Scientist: The target is a segment of serine/threonine-protein phosphatase 5 from Fungi incertae sedis: MSSSNETRTSIEIAEEIKKQANTLFAEKKYLKAIEEYTKAIELNPNVPAYYTNRAQCYILTEGYGAAIM

The starting binder is an antibody Fv: VH: EVQLVESGGGLIQPGGSLRLSCAASGLTLRYYPMSWVRQAPGKGLEWVSVIFDNGNTYYADSVKGRFTISRDNSKNTLYLQMNSLRAEDTAVYYCARDDAFRPSWGQGTLVTVSS VL: DIQMTQSPSSLSASVGDRVTITCQASQDIGTRLNWYQQKPGKAPKLLIYDASSLETGVPSRFSGSGSGTDFTFTISSLQPEDIATYYCQQLKYLPLTFGQGTRLEIK

Modelled complex:
């Protein structure tokens, strides 16, 4: 019972964080968006969209010569 | 709170091998770019290698072909396998975890390559 | 490879002075530049990221500015605990190169 509620809470929190990251992305705050997408990944690591959204941020920041891709 | 602790440094003869470890606590390594950076005694900082969370690796030319960066996600640990060591590899080796170009650093481990 | 040139290589200043260190990249790196402080026997500590953003917990007397190839790091009022070597690092291209460092001493 309690572990089921905790699991649902982590999934819900991850989706809230992803929505915050999407807002940061729309504002072109790509470094902050990367931080938020990574937090969402830590809470719920099996959502492909979290990784693809973060990858887009890395591309747009042009860091590491885009080698992250 | 991120804590990164390097170990495995020591004195080794030229041509020898060492494996450095970087143990992380307080969060996972798996979802972050991880780097090794070194500093020769009395000298500046030199980036050595990076591993990304997709598994891709890159190396400085000075170590390419001799050093291998790797990660064991089950142990939350980063490694640097150093082969064919040379005197110029003598340095303090730091691991660094990057989060959107804001790295956190470990304390370093000393590698001395000398006969 | 991107060459990062810091100026000066060393300097000596009095408590309360404004200190300026510059870093020049051999090609355009946008704002992908960090500034670090390193005290003897210690790991580098991040002070400024992405050219001008202050890291959490870093005193406001530290600041950074610039974009492209020319970057400036400033200590507005030097304190005794600021004795250290300072490094810039570019993060746009692999290998992630550092400046040669600036040793700061207090008179």
């Amino acid at each position: 019972m309690s572990s089921s509620n905790e699991t649902r809470t982590s999934i819900e929190i991850a989706e809230e964080i992803k929505k915050q990251a999407n807002t940061l992305f729309a504002e072109k705050k790509y470094l902050k968006a990367i931080e938020e997408y990574t937090k969402a990944i830590e809470l719920n690591p099996n959502v492909p969209a979290y990784y693809t959204n973060r990858a887009q941020c890395y591309i747009l920041t042009e860091g590491y010569g885009a080698a992250i891709m | 709170e991120v804590q990164l602790v390097e170990s495995g440094g020591g004195l080794i003869q030229p041509g020898g091998s060492l494996r450095l470890s970087c143990a992380a606590s307080g969060l996972t390594l798996r979802y972050y770019p991880m780097s090794w950076v070194r500093q020769a005694p009395g000298k500046g900082l030199e980036w050595v290698s990076v591993i990304f969370d997709n598994g891709n690796t890159y190396y400085a030319d000075s170590v390419k072909g001799r050093f291998t960066i790797s990660r064991d996600n089950s142990k939350n640990t980063l490694y640097l396998q150093m082969n064919s060591l040379r005197a110029e590899d003598t340095a303090v080796y730091y691991c660094a975890r990057d989060d959107a170009f804001r790295p956190s650093w470990g304390q370093g481990t000393l590698v001395t390559v000398s006969s | 490879d991107i060459q990062m040139t810091q100026s000066p290589s060393s300097l000596s200043a009095s408590v309360g002075d404004r200190v300026t260190i510059t870093c020049q990249a051999s090609q355009d790196i946008g704002t992908r530049l960090n500034w670090y402080q390193q005290k003897p026997g210690k790991a580098p500590k991040l002070l400024i990221y992405d050219a001008s953003s202050l890291e959490t917990g870093v005193p406001s007397r530290f600041s950074g500015s610039g974009s492209g190839t020319d970057f400036t790091f400033t200590i507005s009022s030097l304190q005794p605990e600021d004795i250290a070597t300072y490094y810039c690092q570019q993060l746009k291209y692999l290998p992630l190169t550092f400046g040669q460092g600036t040793r700061l001493e207090i008179k």

How does it sit?

Colleague: All structures and binding effects here come from computation, not measurement. Numbering is sequential along each chain; binder residues carry HC or LC, for heavy or light chain, and unprefixed residues are the target's.

HC CDR1 lies against the helix bearing T38, I41 and E42, while HC CDR3 reaches L31, I34, E35 and Y58. HC CDR2 meets R54, A67 and I68. Both chains surround Y64, in a target loop whose backbone hydrogen-bonds to LC CDR3.

Scientist: HC D98, in CDR3, hydrogen-bonds to Y64. Where does HC D98→L land relative to the starting design?

Colleague: Far below it in the predictions, with no reliable bound arrangement. Leucine's side chain cannot accept a hydrogen bond, so Y64 probably loses an important polar partner. The start remains the running best.

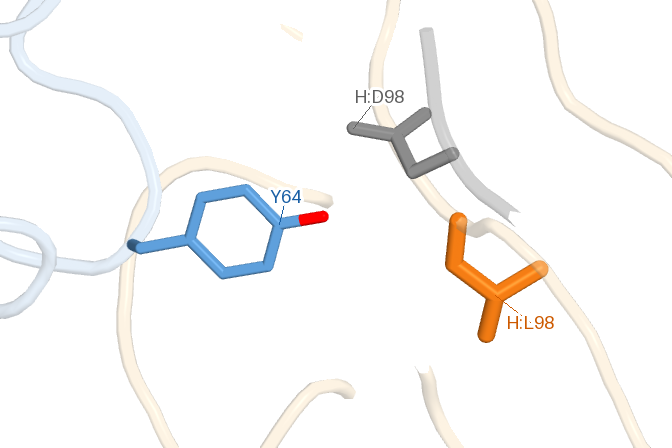
HC D98→L is overlaid on the earlier pose beside Y64, with the old side chain gray, the new one orange and target residues blue. Dashes in these pictures mark polar contacts in a single prediction; only those that persist from model to model count as bonds in the text.

Scientist: HC T28, in CDR1, only grazes E42. Is the binder weaker or stronger with HC T28→I?

Colleague: Much weaker, as modelled, and its placement becomes uncertain. Such a marginal contact doesn't explain that; perhaps threonine's hydroxyl supports the loop's shape.

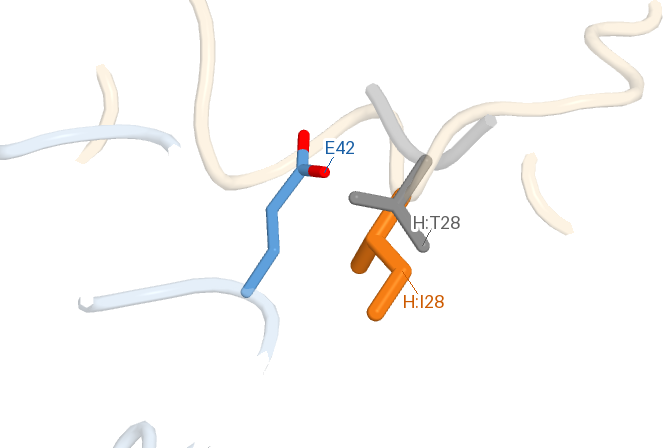
HC T28→I is overlaid on the earlier pose near E42.

Scientist: LC R32, in CDR1, hydrogen-bonds to the backbone of T61. How would binding shift with LC R32→P?

Colleague: It is predicted to weaken. Proline just brushes T61. It offers little in place of the hydrogen bond, and its ring may constrain the loop unfavorably.

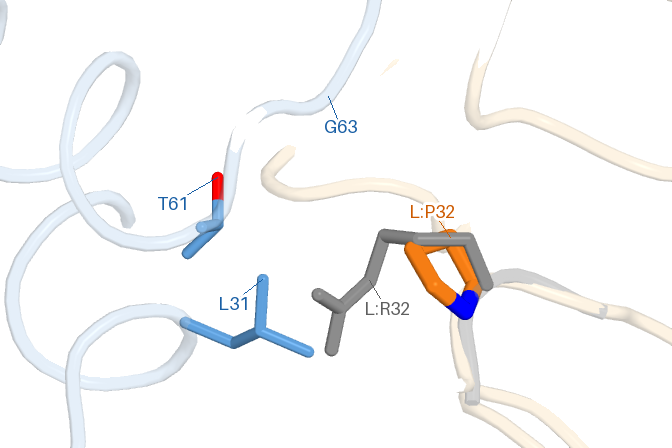
LC R32→P is shown with L31, T61 and G63.

Scientist: Does LC R32→L, replacing that same partner of T61, leave binding intact?

Colleague: Yes, and predicted binding improves, making this the running best. Leucine lightly touches T61, E62 and G63, so the hydrogen bond is dispensable. A nonpolar side chain may suit this spot when it comes without proline's backbone restrictions.

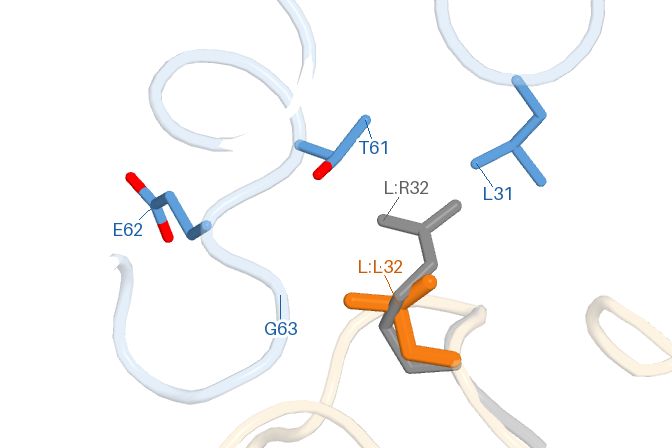
LC R32→L is shown with L31, T61, E62 and G63.

Scientist: HC Y31, in CDR1, rests against I41, E42 and P45, and its backbone hydrogen-bonds to R54. Is HC Y31→N an improvement over the running best?

Colleague: No, it's a predicted step backward. Asparagine keeps the backbone bond and the I41 contact but loses the packing against E42 and P45. Spanning that patch probably takes something as broad as tyrosine's ring.

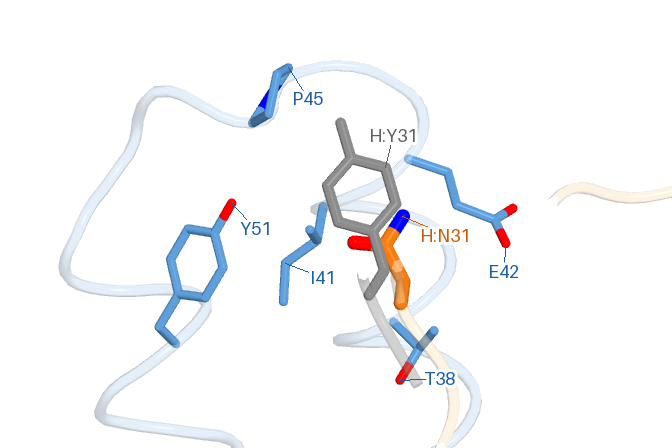
HC Y31→N appears with T38, I41, E42, P45 and Y51.

Scientist: HC R102, in CDR3, forms a salt bridge with E35. Would HC R102→N hurt how the binder sticks?

Colleague: Yes, it's predicted to hurt badly, and no dependable complex emerges. Asparagine is shorter and neutral, so it likely leaves E35 without a countercharge while the acidic HC D99 is still nearby.

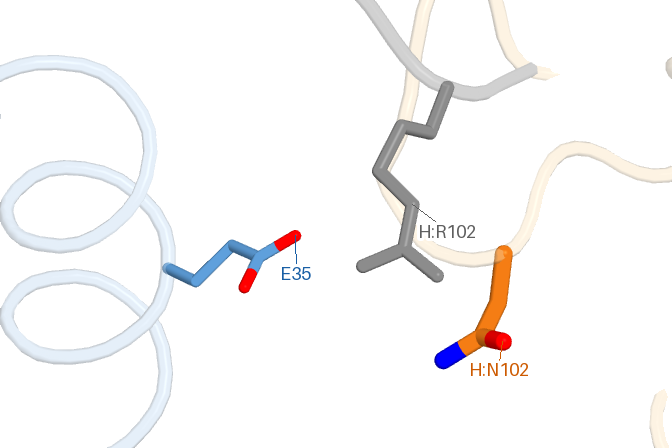
HC R102→N is overlaid on the earlier pose beside E35.

Scientist: In the same loop, HC A100 nestles against L31, I34 and E35. Where does HC A100→W land relative to the running best?

Colleague: Far below it, by the computation, with no trustworthy contacts to read. Alanine's methyl group sits close against the helix, and there is probably no room for tryptophan's double ring.

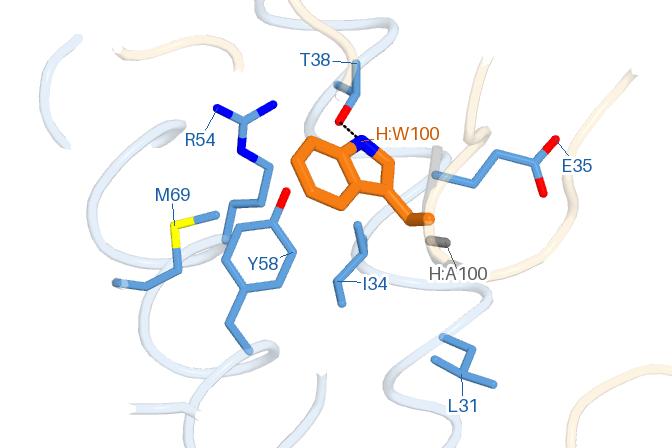
HC A100→W is shown with target residues including L31, I34, E35 and Y58.

Scientist: LC Y93, in CDR3, skims Y64 and G65. Weaker or stronger with LC Y93→P?

Colleague: Stronger, in the prediction, so it joins LC L32 in the running best. Proline makes the same faint contacts, which leaves the gain unexplained. It may steady the neighboring LC L91 and LC K92, whose backbones hydrogen-bond to the target loop.

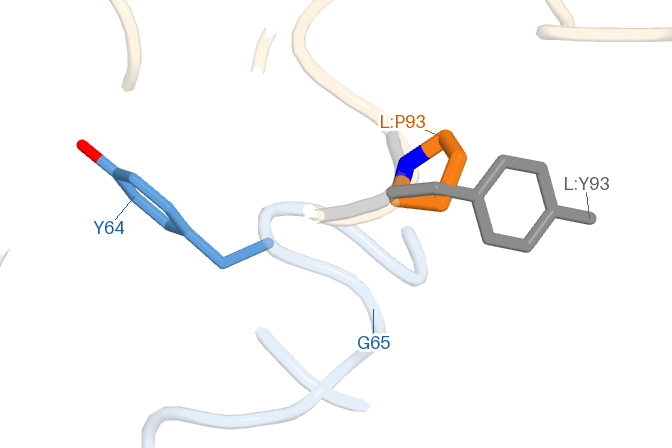
LC Y93→P appears beside Y64 and G65.

Scientist: HC D99, in CDR3, sits near the like-charged E35, and LC D50, in CDR2, lies against L31. How would binding shift with HC D99→I and LC D50→I together?

Colleague: It is expected to strengthen, and both substitutions are carried forward. HC I99 packs against E35, and LC I50 against L31. HC A100 gains a backbone hydrogen bond to target Y58 and HC F101 gains contact with T61, while packing is lost between HC P33 and Y64 and between HC A100 and E35.

Relieving charge repulsion could help, as could giving L31 a hydrophobic partner. Since they changed together, neither can take the credit alone.

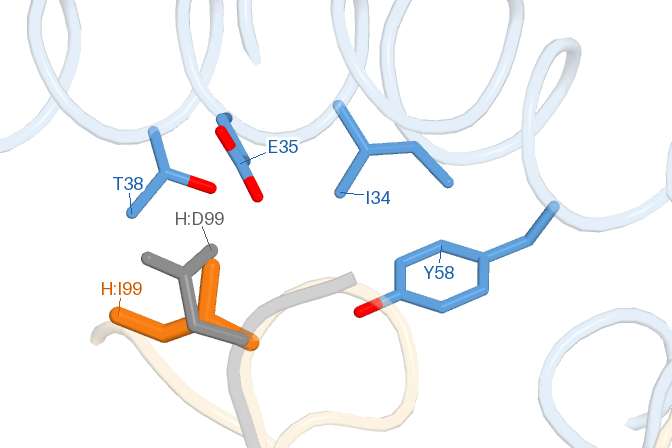
HC D99→I is shown with I34, E35, T38 and Y58.

Scientist: HC F101, in CDR3, now contacts L31, Y58, T61, G63 and Y64. Does HC F101→I leave binding intact?

Colleague: No, it severely impairs predicted binding. Isoleucine keeps only Y58 and Y64, and new packing of HC D98 against Y64 doesn't compensate. Hydrophobicity alone seems insufficient; this pocket probably needs the reach and flat face of the ring.

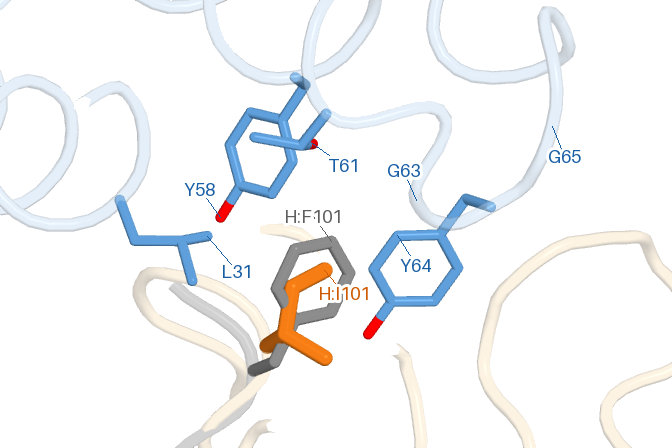
HC F101→I appears among L31, Y58, T61, G63, Y64 and G65.

Scientist: HC Y32, in CDR1, leans on T38 and E42 and hydrogen-bonds to the latter. Is HC Y32→K an improvement over the running best?

Colleague: No, it's a large step backward in the predictions, and the binder has no convincing placement. Lysine could in principle pair with a glutamate, but a flexible charged chain apparently cannot replace tyrosine's combination of packing and a well-positioned hydroxyl.

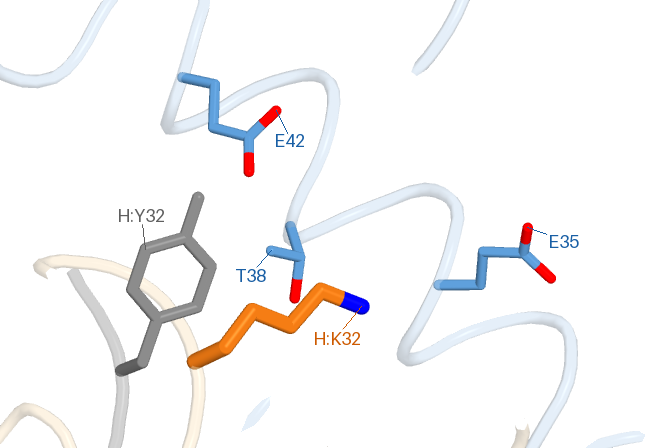
HC Y32→K is shown with E35, T38 and E42.

Scientist: LC L94, in CDR3, sits against Y64. Would LC L94→M hurt binding?

Colleague: No, it's actually predicted to help, and this becomes the running best. Methionine still packs against Y64, and the contact changes lie in HC CDR2. HC F52 trades I68 for M69, HC N54 also meets M69, and HC D53 gains Y51, while HC Y58 loses its hydrogen bond to the A67 backbone. The flexible, unbranched methionine may let the interface settle differently.

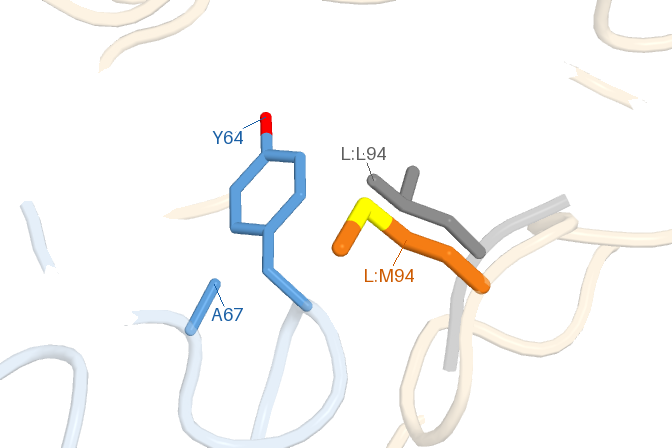
LC L94→M appears beside Y64 and A67.

Scientist: So HC F52 now rests on Y64, A67 and M69. Where does HC F52→L land relative to the running best?

Colleague: Below it, as computed. Leucine packs against I68 instead. HC D53 loses Y51, HC N54 loses M69, and HC N56 loses its hydrogen bond to the I68 backbone. That suggests the phenyl ring helps position its whole loop.

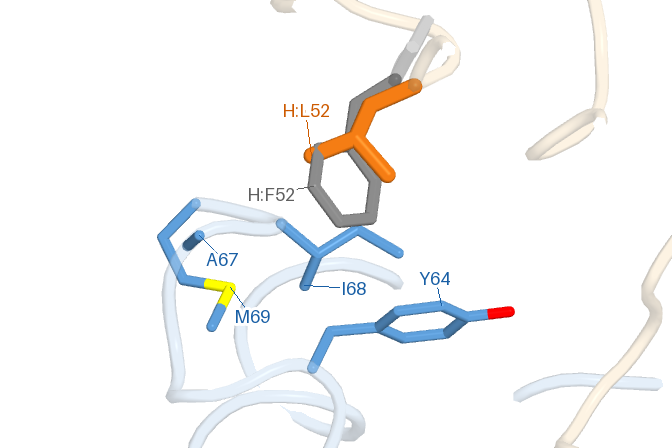
HC F52→L is shown with Y64, A67, I68 and M69.

Scientist: And with HC F52→Y, against that same patch, is the binder weaker or stronger?

Colleague: Far weaker, according to the prediction. Tyrosine only grazes Y64, G65, A67 and I68. The HC N54 contact with M69 and the HC N56 bond to I68 disappear, as does the packing of LC K92 against E62. The added hydroxyl may be hard to fit or bury, pushing the ring out of place.

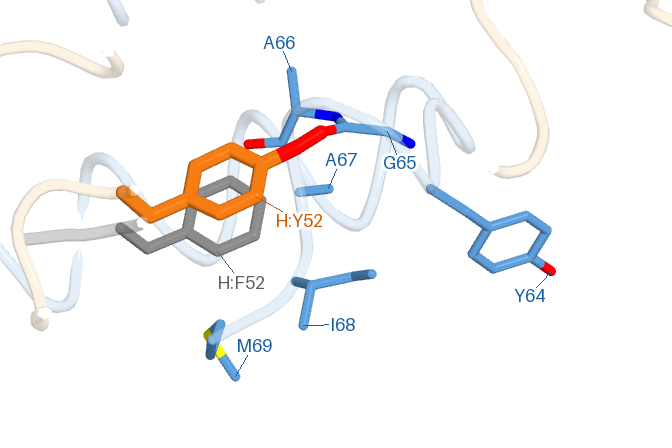
HC F52→Y appears with the target stretch from Y64 to M69.

Scientist: HC F101 occupies its pocket between L31, Y58 and the Y64 loop, and LC L32 now packs against E62. How would binding shift with HC F101→D plus LC L32→A?

Colleague: It is predicted to weaken sharply, with no credible bound structure. Aspartate would put a charge where a nonpolar ring sat, and alanine offers less packing surface. The earlier loss with isoleucine makes the HC substitution a likely contributor, but this design cannot separate the two.

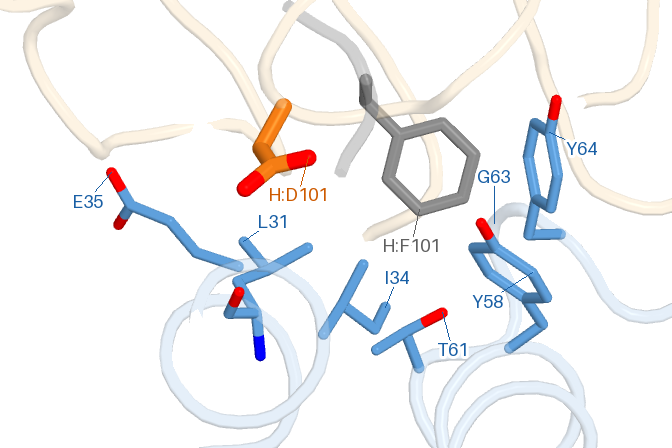
HC F101→D is shown with target residues including L31, Y58, T61 and Y64.

Scientist: Which design is best overall?

Colleague: The one carrying HC D99→I, LC R32→L, LC D50→I, LC Y93→P and LC L94→M. It is predicted to bind far better than the start, with a confidently modelled interface: VH: EVQLVESGGGLIQPGGSLRLSCAASGLTLRYYPMSWVRQAPGKGLEWVSVIFDNGNTYYADSVKGRFTISRDNSKNTLYLQMNSLRAEDTAVYYCARDIAFRPSWGQGTLVTVSS VL: DIQMTQSPSSLSASVGDRVTITCQASQDIGTLLNWYQQKPGKAPKLLIYIASSLETGVPSRFSGSGSGTDFTFTISSLQPEDIATYYCQQLKPMPLTFGQGTRLEIK

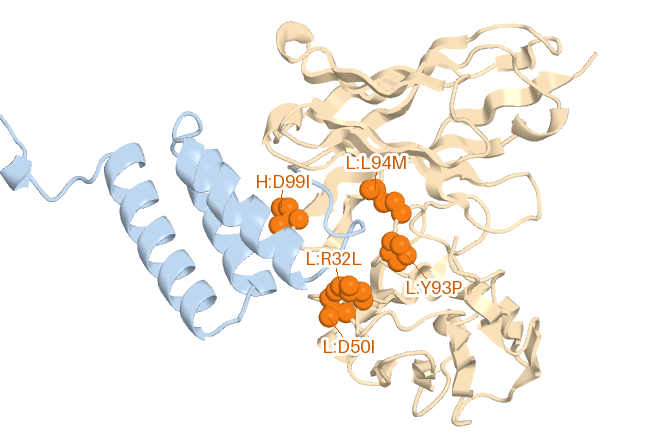
The final complex shows the target in pale blue and the binder in pale orange, with side chains that differ from the start as orange spheres.

Scientist: What does this target want from a binder?

Colleague: The predictions favor an interface carried by aromatic rings: phenylalanine at HC 52 and HC 101 around Y64, and tyrosine at HC 31 and HC 32 along the helix bearing E42. They also favor specific polar partners, HC D98 for Y64 and HC R102 for E35, with a small alanine at HC 100 and threonine retained at HC 28.

Around that core, they prefer leucine at LC 32, proline at LC 93, methionine at LC 94 and, as a pair, isoleucines over aspartates at HC 99 and LC 50.

They argue against replacing those rings or polar partners, adding a hydroxyl at HC 52, crowding HC 100 or putting proline at LC 32. Nonpolar substitutions appear to pay off where they leave the core's shape and polar pairings undisturbed.